Scientist: A glutamate-rich strand lies beside a helix that mixes greasy and charged side chains. How does an antibody Fv satisfy both on this putative flagellar FlbD family protein from Bacillota?

The target: MIKLTKFNSQTNKKGEFVLNAEIIETIEETPDTVITLTNGKKFIVEEAMDEIVRRVMKYRRALHQF

The starting heavy (HC) and light (LC) chains, each numbered sequentially: VH: QVQLVQSGAEVKKPGSSVKVSCKASGGSSSNFSISWVRQAPGQGLEWMGWISKLFGGTNYAQKFQGRVIITADESSNTAYMELNSLKSEDTAVYYCAKNVLSKKLDIRNLRFSDLGIWGQGTMVTVSS VL: DIVLTQTPLSLPVSLGDQASISCRSSQSLIDYFGENNLHWYLQKPGQSPKLLIYKASNRESGVPDRFSGSGSGTDFTLKISRVEAEDLGVYFCSQIDSSGIFTFGAGTKLELK

The predicted pose of the binder on its target:
Amino acid sequence: MIKLTKFNSQTNKKGEFVLNAEIIETIEETPDTVITLTNGKKFIVEEAMDEIVRRVMKYRRALHQF
Amino acid sequence: QVQLVQSGAEVKKPGSSVKVSCKASGGSSSNFSISWVRQAPGQGLEWMGWISKLFGGTNYAQKFQGRVIITADESSNTAYMELNSLKSEDTAVYYCAKNVLSKKLDIRNLRFSDLGIWGQGTMVTVSS
Amino acid sequence: DIVLTQTPLSLPVSLGDQASISCRSSQSLIDYFGENNLHWYLQKPGQSPKLLIYKASNRESGVPDRFSGSGSGTDFTLKISRVEAEDLGVYFCSQIDSSGIFTFGAGTKLELK
Repeated sequence: MIKLTKFNSQTNKKGEFVLNAEIIETIEETPDTVITLTNGKKFIVEEAMDEIVRRVMKYRRALHQF
Repeated sequence: QVQLVQSGAEVKKPGSSVKVSCKASGGSSSNFSISWVRQAPGQGLEWMGWISKLFGGTNYAQKFQGRVIITADESSNTAYMELNSLKSEDTAVYYCAKNVLSKKLDIRNLRFSDLGIWGQGTMVTVSS
Repeated sequence: DIVLTQTPLSLPVSLGDQASISCRSSQSLIDYFGENNLHWYLQKPGQSPKLLIYKASNRESGVPDRFSGSGSGTDFTLKISRVEAEDLGVYFCSQIDSSGIFTFGAGTKLELK
């Protein structure tokens, strides 16, 4: 699981949420950071693409010893 | 296209230190890592270490542990390599090199260890 | 550290020859996803190294198809089907281990007879 941040327009606040890293398929910056899940669902997040990849790799190393 | 531009050649005395800069310019400035690789005259490539957002810090080759400090200044897109206690055997061309992620990544097929972009090299001469 | 052993260290050729360069690793280079983290570079005289092949067999953009990489685990080969003058220089293989430490092979100099 990794923690990410999306903008909640109804509260005008940034909302933190936790996402299962195993269901992430792609990450794209154009210029917003968009995560696409394996089921096709998309999220716009505040974190830069390289930071998300770092968190995913840290999660994987914790599970798989690298 | 991203370019890496390094600081100019240096002549140093034994026992001193050198700090070489590596500025990224053009294209996307997002970096997972910056590696430093040296090449003594007529010799092969020797990896010294890297600073990596992917691995959350610095790693150094055992040979250079304790003598090399690799840092980065994100505001200027510049990485630095400082080598201390210089010896004549440290005479070499010093390269910075990096990989860059594309604007769209497949998480199952990451490219992170291939060095696709290289600086022009910085000659450091250590002589008494 | 993982040792990469390249053979031969010098490879004299005539233009148009096929060339074959070996890189042998002291440990398997297959990562968690089954990919080989073995890469090939060419350094032409007076130039910085240039990436040719990543992950054992994938050509980098702009690299001619006369270059091919093969192998898995510990034994890897770079082949040039028809050597051209622009292919002359020193070829290096590289890898990263599970601790994030890179090493290079010693290099193979491709030079005219």

Colleague: Every structure and effect here is inferred from computer prediction, not measured. Each trial is compared with the parent sequence, the best so far.

Scientist: The start has no reliable pose, so HC Ser30 has no known partner. Is binding preserved with S30N?

Colleague: Yes, predicted binding is essentially preserved. The pose stays uncertain, and the parent stands.

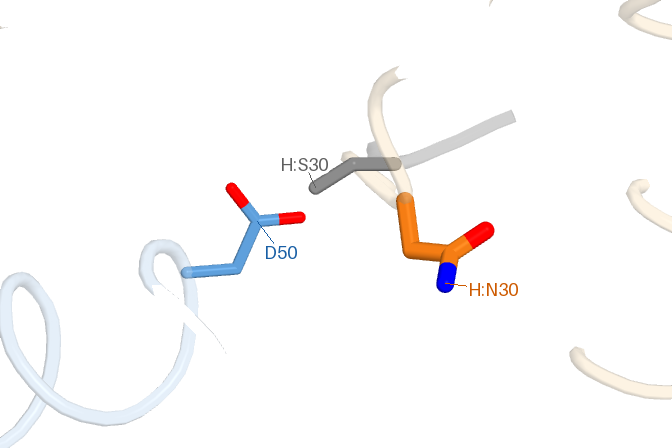
HC S30N near target Asp50, with old side chains gray, new ones orange and the target blue. Here and below, any dashes link polar atoms that lie close in one sampled model; the description keeps to bonds found in a majority of the models.

Scientist: Is HC S30K/F55Q, at two positions without defined contacts, harmful or helpful?

Colleague: Harmful, by prediction. No dependable pose emerges to explain why.

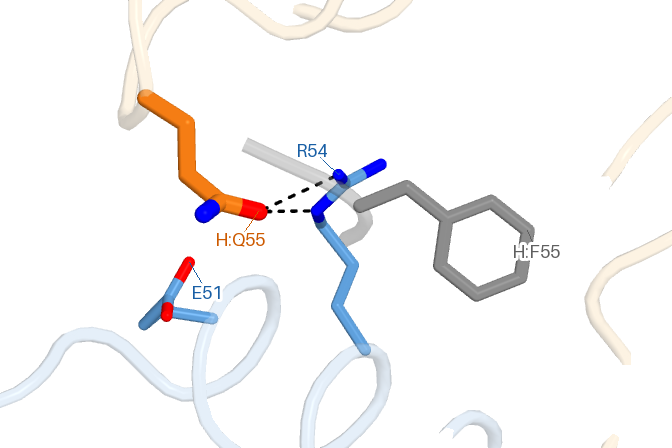
HC F55Q near target Glu51 and Arg54, the old binder laid onto the new pose.

Scientist: HC Phe32 and Leu110 also lack assigned partners. True or false: F32Y/L110K weakens binding.

Colleague: True, it is modelled as weaker. Both swaps add polarity, but the unsettled pose reveals no cause.

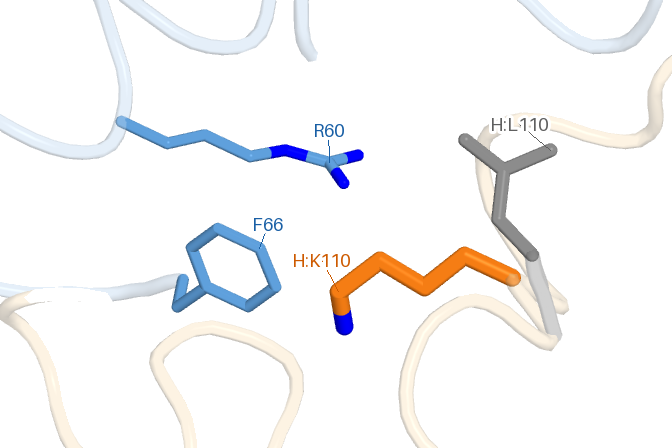
HC L110K near target Arg60 and Phe66, the old binder laid onto the new pose.

Scientist: What is the impact of HC L105Q/I107V, at CDR-H3 positions with no established contacts?

Colleague: Predicted binding strength increases, and this becomes the parent. HC Gln105 makes a backbone-to-backbone hydrogen bond with target Ile27 and rests on Met49. HC Val107 bonds likewise with target Glu25, packing against it, Ile24 and Ile27. The loop apparently pairs with the strand's edge, though neither swap can take sole credit.

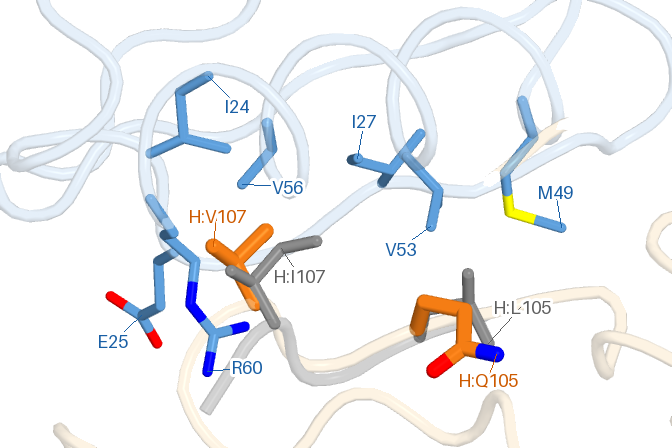
HC L105Q/I107V among target Ile24, Glu25, Ile27 and Met49.

Scientist: HC Leu54, in CDR-H2, grazes target Val53, Arg54 and Met57. Does L54Y gain or lose affinity?

Colleague: It gains predicted affinity and is carried forward. HC Tyr54 hydrogen-bonds to target Asp50, packs against Val53 and Met57, and makes a backbone hydrogen bond to Arg61. HC Gln105 also reaches target Val53. A ring with a polar tip plausibly suits this mixed helix.

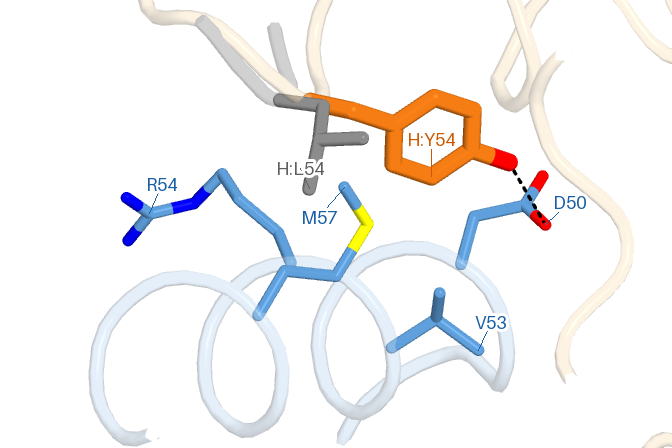
HC L54Y beside target Asp50, Val53, Arg54 and Met57.

Scientist: HC Tyr54 holds those contacts, and HC Leu110 leans on target Val53. Does binding survive Y54R/L110F?

Colleague: No, predicted binding falls sharply, and the pose becomes unreliable. Arginine may sit poorly near the helix's own arginines, or phenylalanine may crowd it.

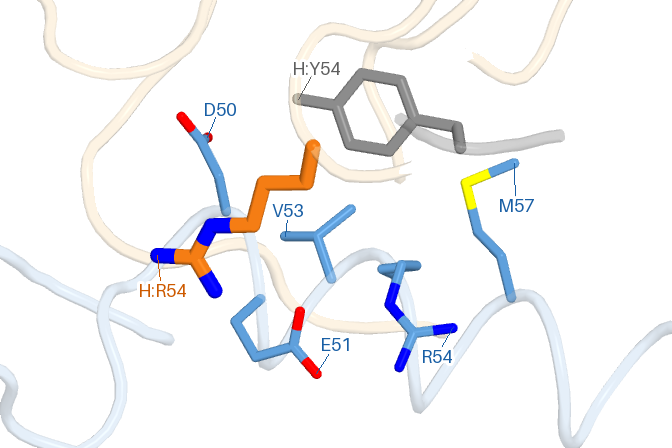
HC Y54R near target Asp50, Arg54 and Met57, the variant laid onto the earlier pose.

Scientist: HC Gln105 and Val107 pair with the target strand and cover Ile24, Met49 and Val53. Does Q105I/V107R help or harm?

Colleague: It does severe harm in the prediction, leaving no trustworthy pose. Perhaps arginine cannot fit valine's greasy niche, though losing glutamine may matter too.

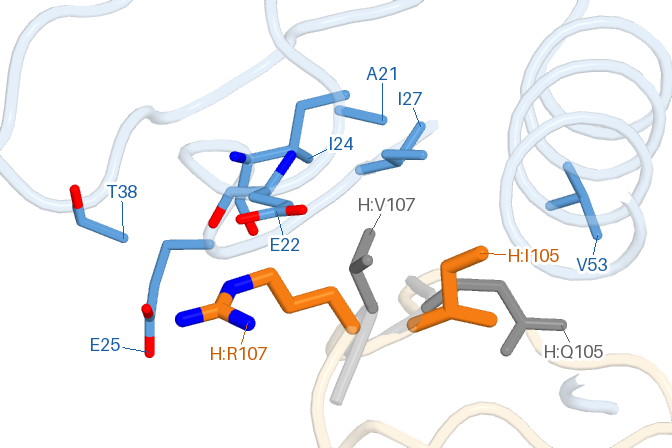
HC Q105I/V107R near target Ile24, Glu25, Ile27 and Val53.

Scientist: HC Lys53 brushes target Asp50, Glu51 and Arg54, while HC Val107 sits on the strand. True or false: K53R/V107I weakens binding.

Colleague: True, as modelled. Yet HC Arg53 forms salt bridges with target Asp50 and Glu51, HC Ile107 adds target Val56, and HC Leu110 reaches target Met57. The new arginine also presses against target Arg54, so repulsion may outweigh those gains.

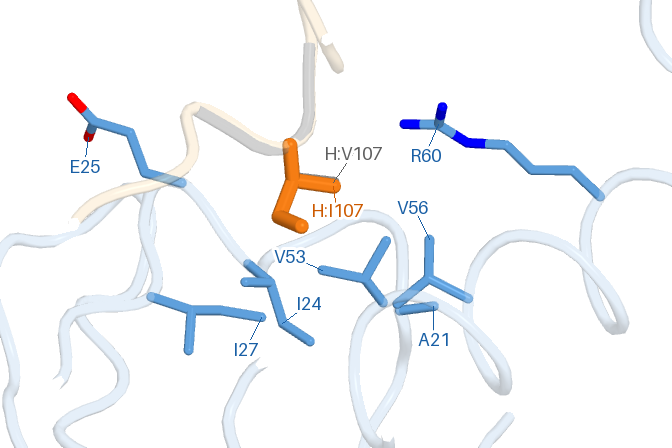
HC V107I among target Ile24, Ile27 and Val56.

Scientist: HC Asp106 only skims target Glu25 and Thr26, and HC Arg111 has no lasting contact. What does D106K/R111V do?

Colleague: Predicted binding strength rises greatly, making this the parent. HC Lys106 still only skims those residues and HC Val111 makes no steady contact, but the pose shifts. HC Leu101 now packs on target Asp50 and Val53, and HC Lys103 on target Glu29. HC Tyr54, Lys104 and Gln105 let go of target Met57, Thr26 and Val53, respectively. Replacing an acid near the acidic strand may relieve repulsion, but neither swap appears alone.

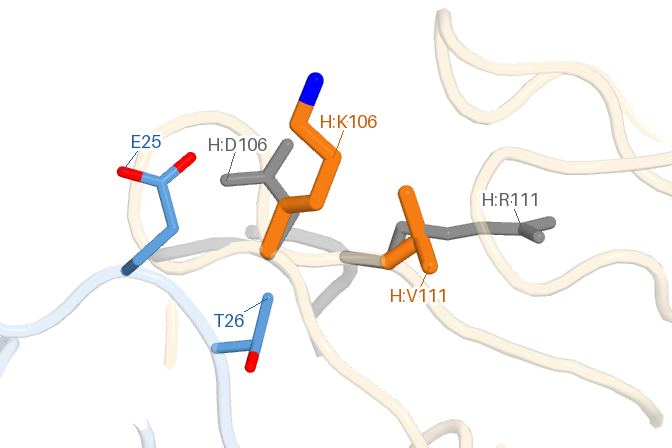
HC D106K/R111V with target Glu25 and Thr26.

Scientist: HC Tyr54 now rests on target Asp50, and HC Lys104 on target Glu28 and Thr30. Does Y54P/K104R gain or lose affinity?

Colleague: It loses much of its predicted affinity, along with any clear pose. Proline removes the aromatic ring and constrains the backbone, a likely cost, though arginine could contribute.

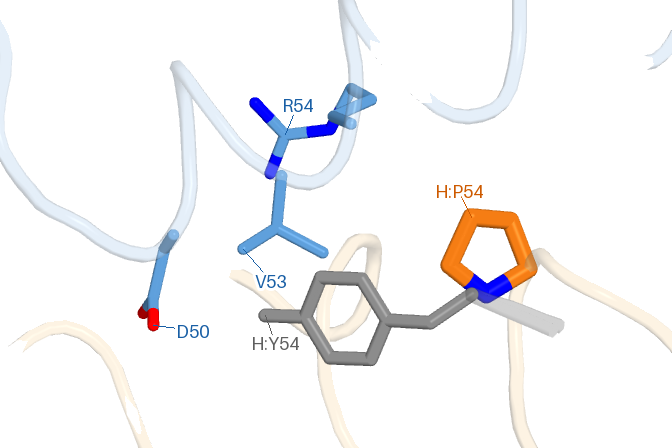
HC Y54P near target Asp50, Val53 and Arg54, the variant laid onto the earlier pose.

Scientist: HC Ser30 hydrogen-bonds to target Arg54, and HC Phe55 lies against target Met57. Is binding preserved with S30T/F55S?

Colleague: No, it is expected to drop steeply, with no convincing pose. Serine probably cannot cover the methionine, though threonine's share is unknown.

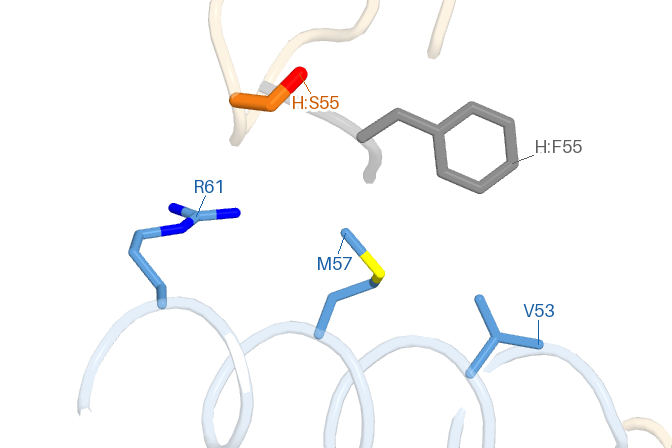
HC F55S near target Val53, Met57 and Arg61, the variant laid onto the earlier pose.

Scientist: Take HC F55M alone, at that contact with target Met57. Harmful or helpful?

Colleague: Very harmful, by prediction. HC Met55 instead touches target Phe66 and makes a backbone hydrogen bond to Arg61. A flexible hydrophobic chain seems a poor substitute for the flat ring.

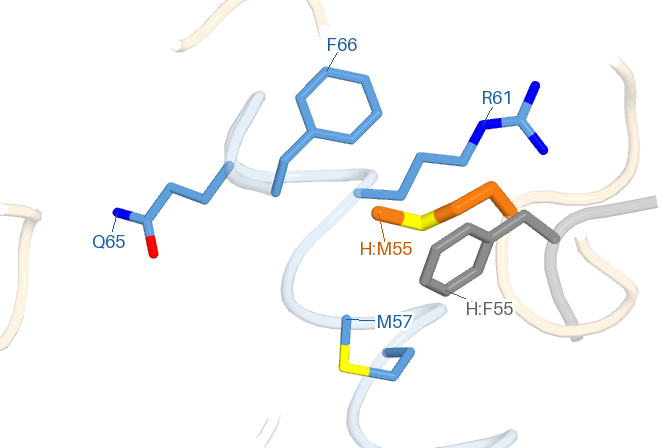
HC F55M with target Met57, Arg61 and Phe66, the old binder laid onto the new pose.

Scientist: HC Phe55 covers target Met57, while HC Lys103 holds target Glu29 by a salt bridge and backbone pairing. True or false: F55L/K103E weakens binding.

Colleague: True, it is predicted to be far weaker, without a settled pose. Glutamate would face a like charge, and the ring is gone again. Either could suffice.

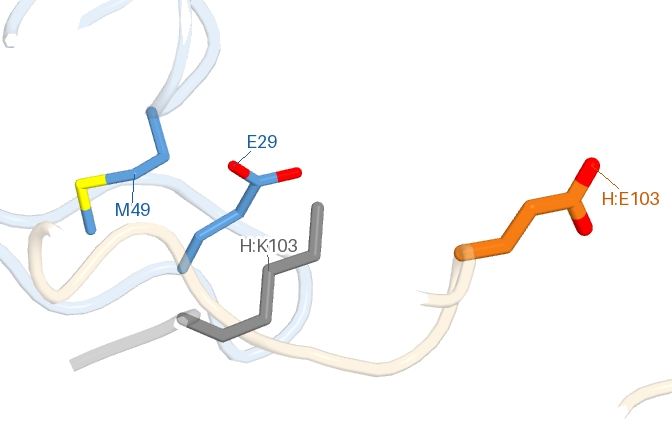
HC K103E near target Glu29 and Met49, the variant laid onto the earlier pose.

Scientist: HC Arg108 lightly touches target Arg60, as LC Tyr32 does target Glu25 and Thr26. What is the impact of HC R108L/LC Y32L?

Colleague: Computed binding strength decreases greatly. HC Leu108 still grazes target Arg60, LC Leu32 has no steady contact, and HC Lys103 stops packing on target Glu29. These small changes hardly explain the loss.

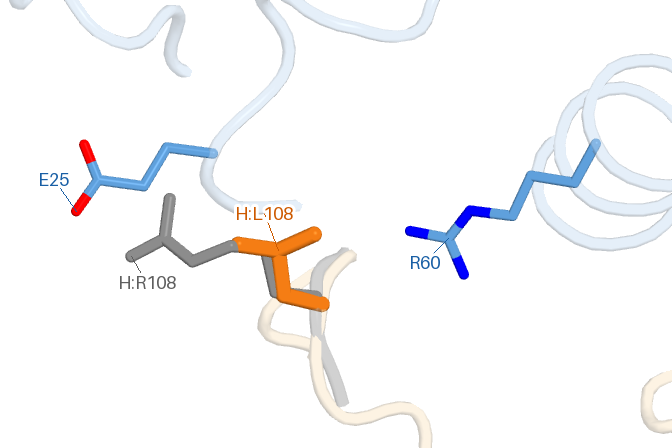
HC R108L near target Glu25 and Arg60.

Scientist: HC Ser102 just reaches target Met49. Does S102R gain or lose affinity?

Colleague: Predicted affinity falls a long way. HC Arg102 still only grazes that methionine, but the pose moves. HC Lys103 loses its salt bridge and packing with target Glu29, and HC Gln105 leaves target Met49. The extra bulk may displace the loop.

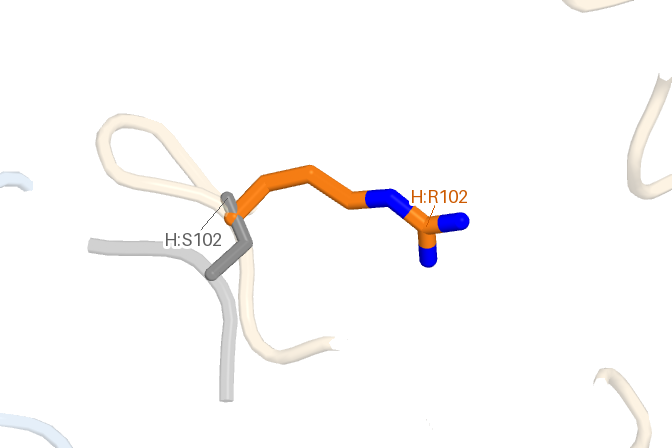
HC S102R, with no target residue close enough to draw.

Scientist: Which design is best overall?

Colleague: The one carrying HC L54Y/L105Q/D106K/I107V/R111V, whose interface is confidently predicted and far better than the start: VH: QVQLVQSGAEVKKPGSSVKVSCKASGGSSSNFSISWVRQAPGQGLEWMGWISKYFGGTNYAQKFQGRVIITADESSNTAYMELNSLKSEDTAVYYCAKNVLSKKQKVRNLVFSDLGIWGQGTMVTVSS VL: DIVLTQTPLSLPVSLGDQASISCRSSQSLIDYFGENNLHWYLQKPGQSPKLLIYKASNRESGVPDRFSGSGSGTDFTLKISRVEAEDLGVYFCSQIDSSGIFTFGAGTKLELK

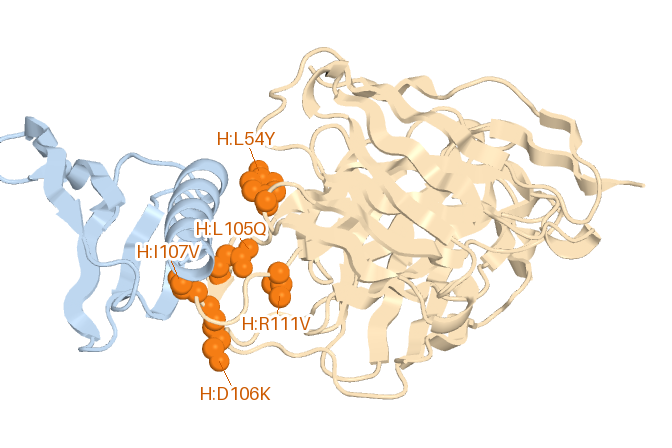
The final complex, target pale blue and binder pale orange, with changed side chains as orange spheres.

Scientist: What does this target want from a binder?

Colleague: The predictions favor backbone pairing of HC Lys103, Gln105 and Val107 with target Glu29, Ile27 and Glu25. Around that acidic strand they favor lysines at HC 103, 104 and 106, a compact hydrophobic residue at HC 107, and LC Phe33 against target Thr26 and Glu28.

On the helix, they favor aromatic HC Tyr54 and Phe55 over target Asp50 and Met57, greasy HC Leu101 and Leu110 on target Val53, and polar HC Ser30 and Asn31 bonding to target Arg54.

They argue against replacing HC Phe55 or putting arginine at HC 102. Less certainly, since those swaps come in pairs, they disfavor acids facing the strand and new arginines at HC 53, 54 or 107.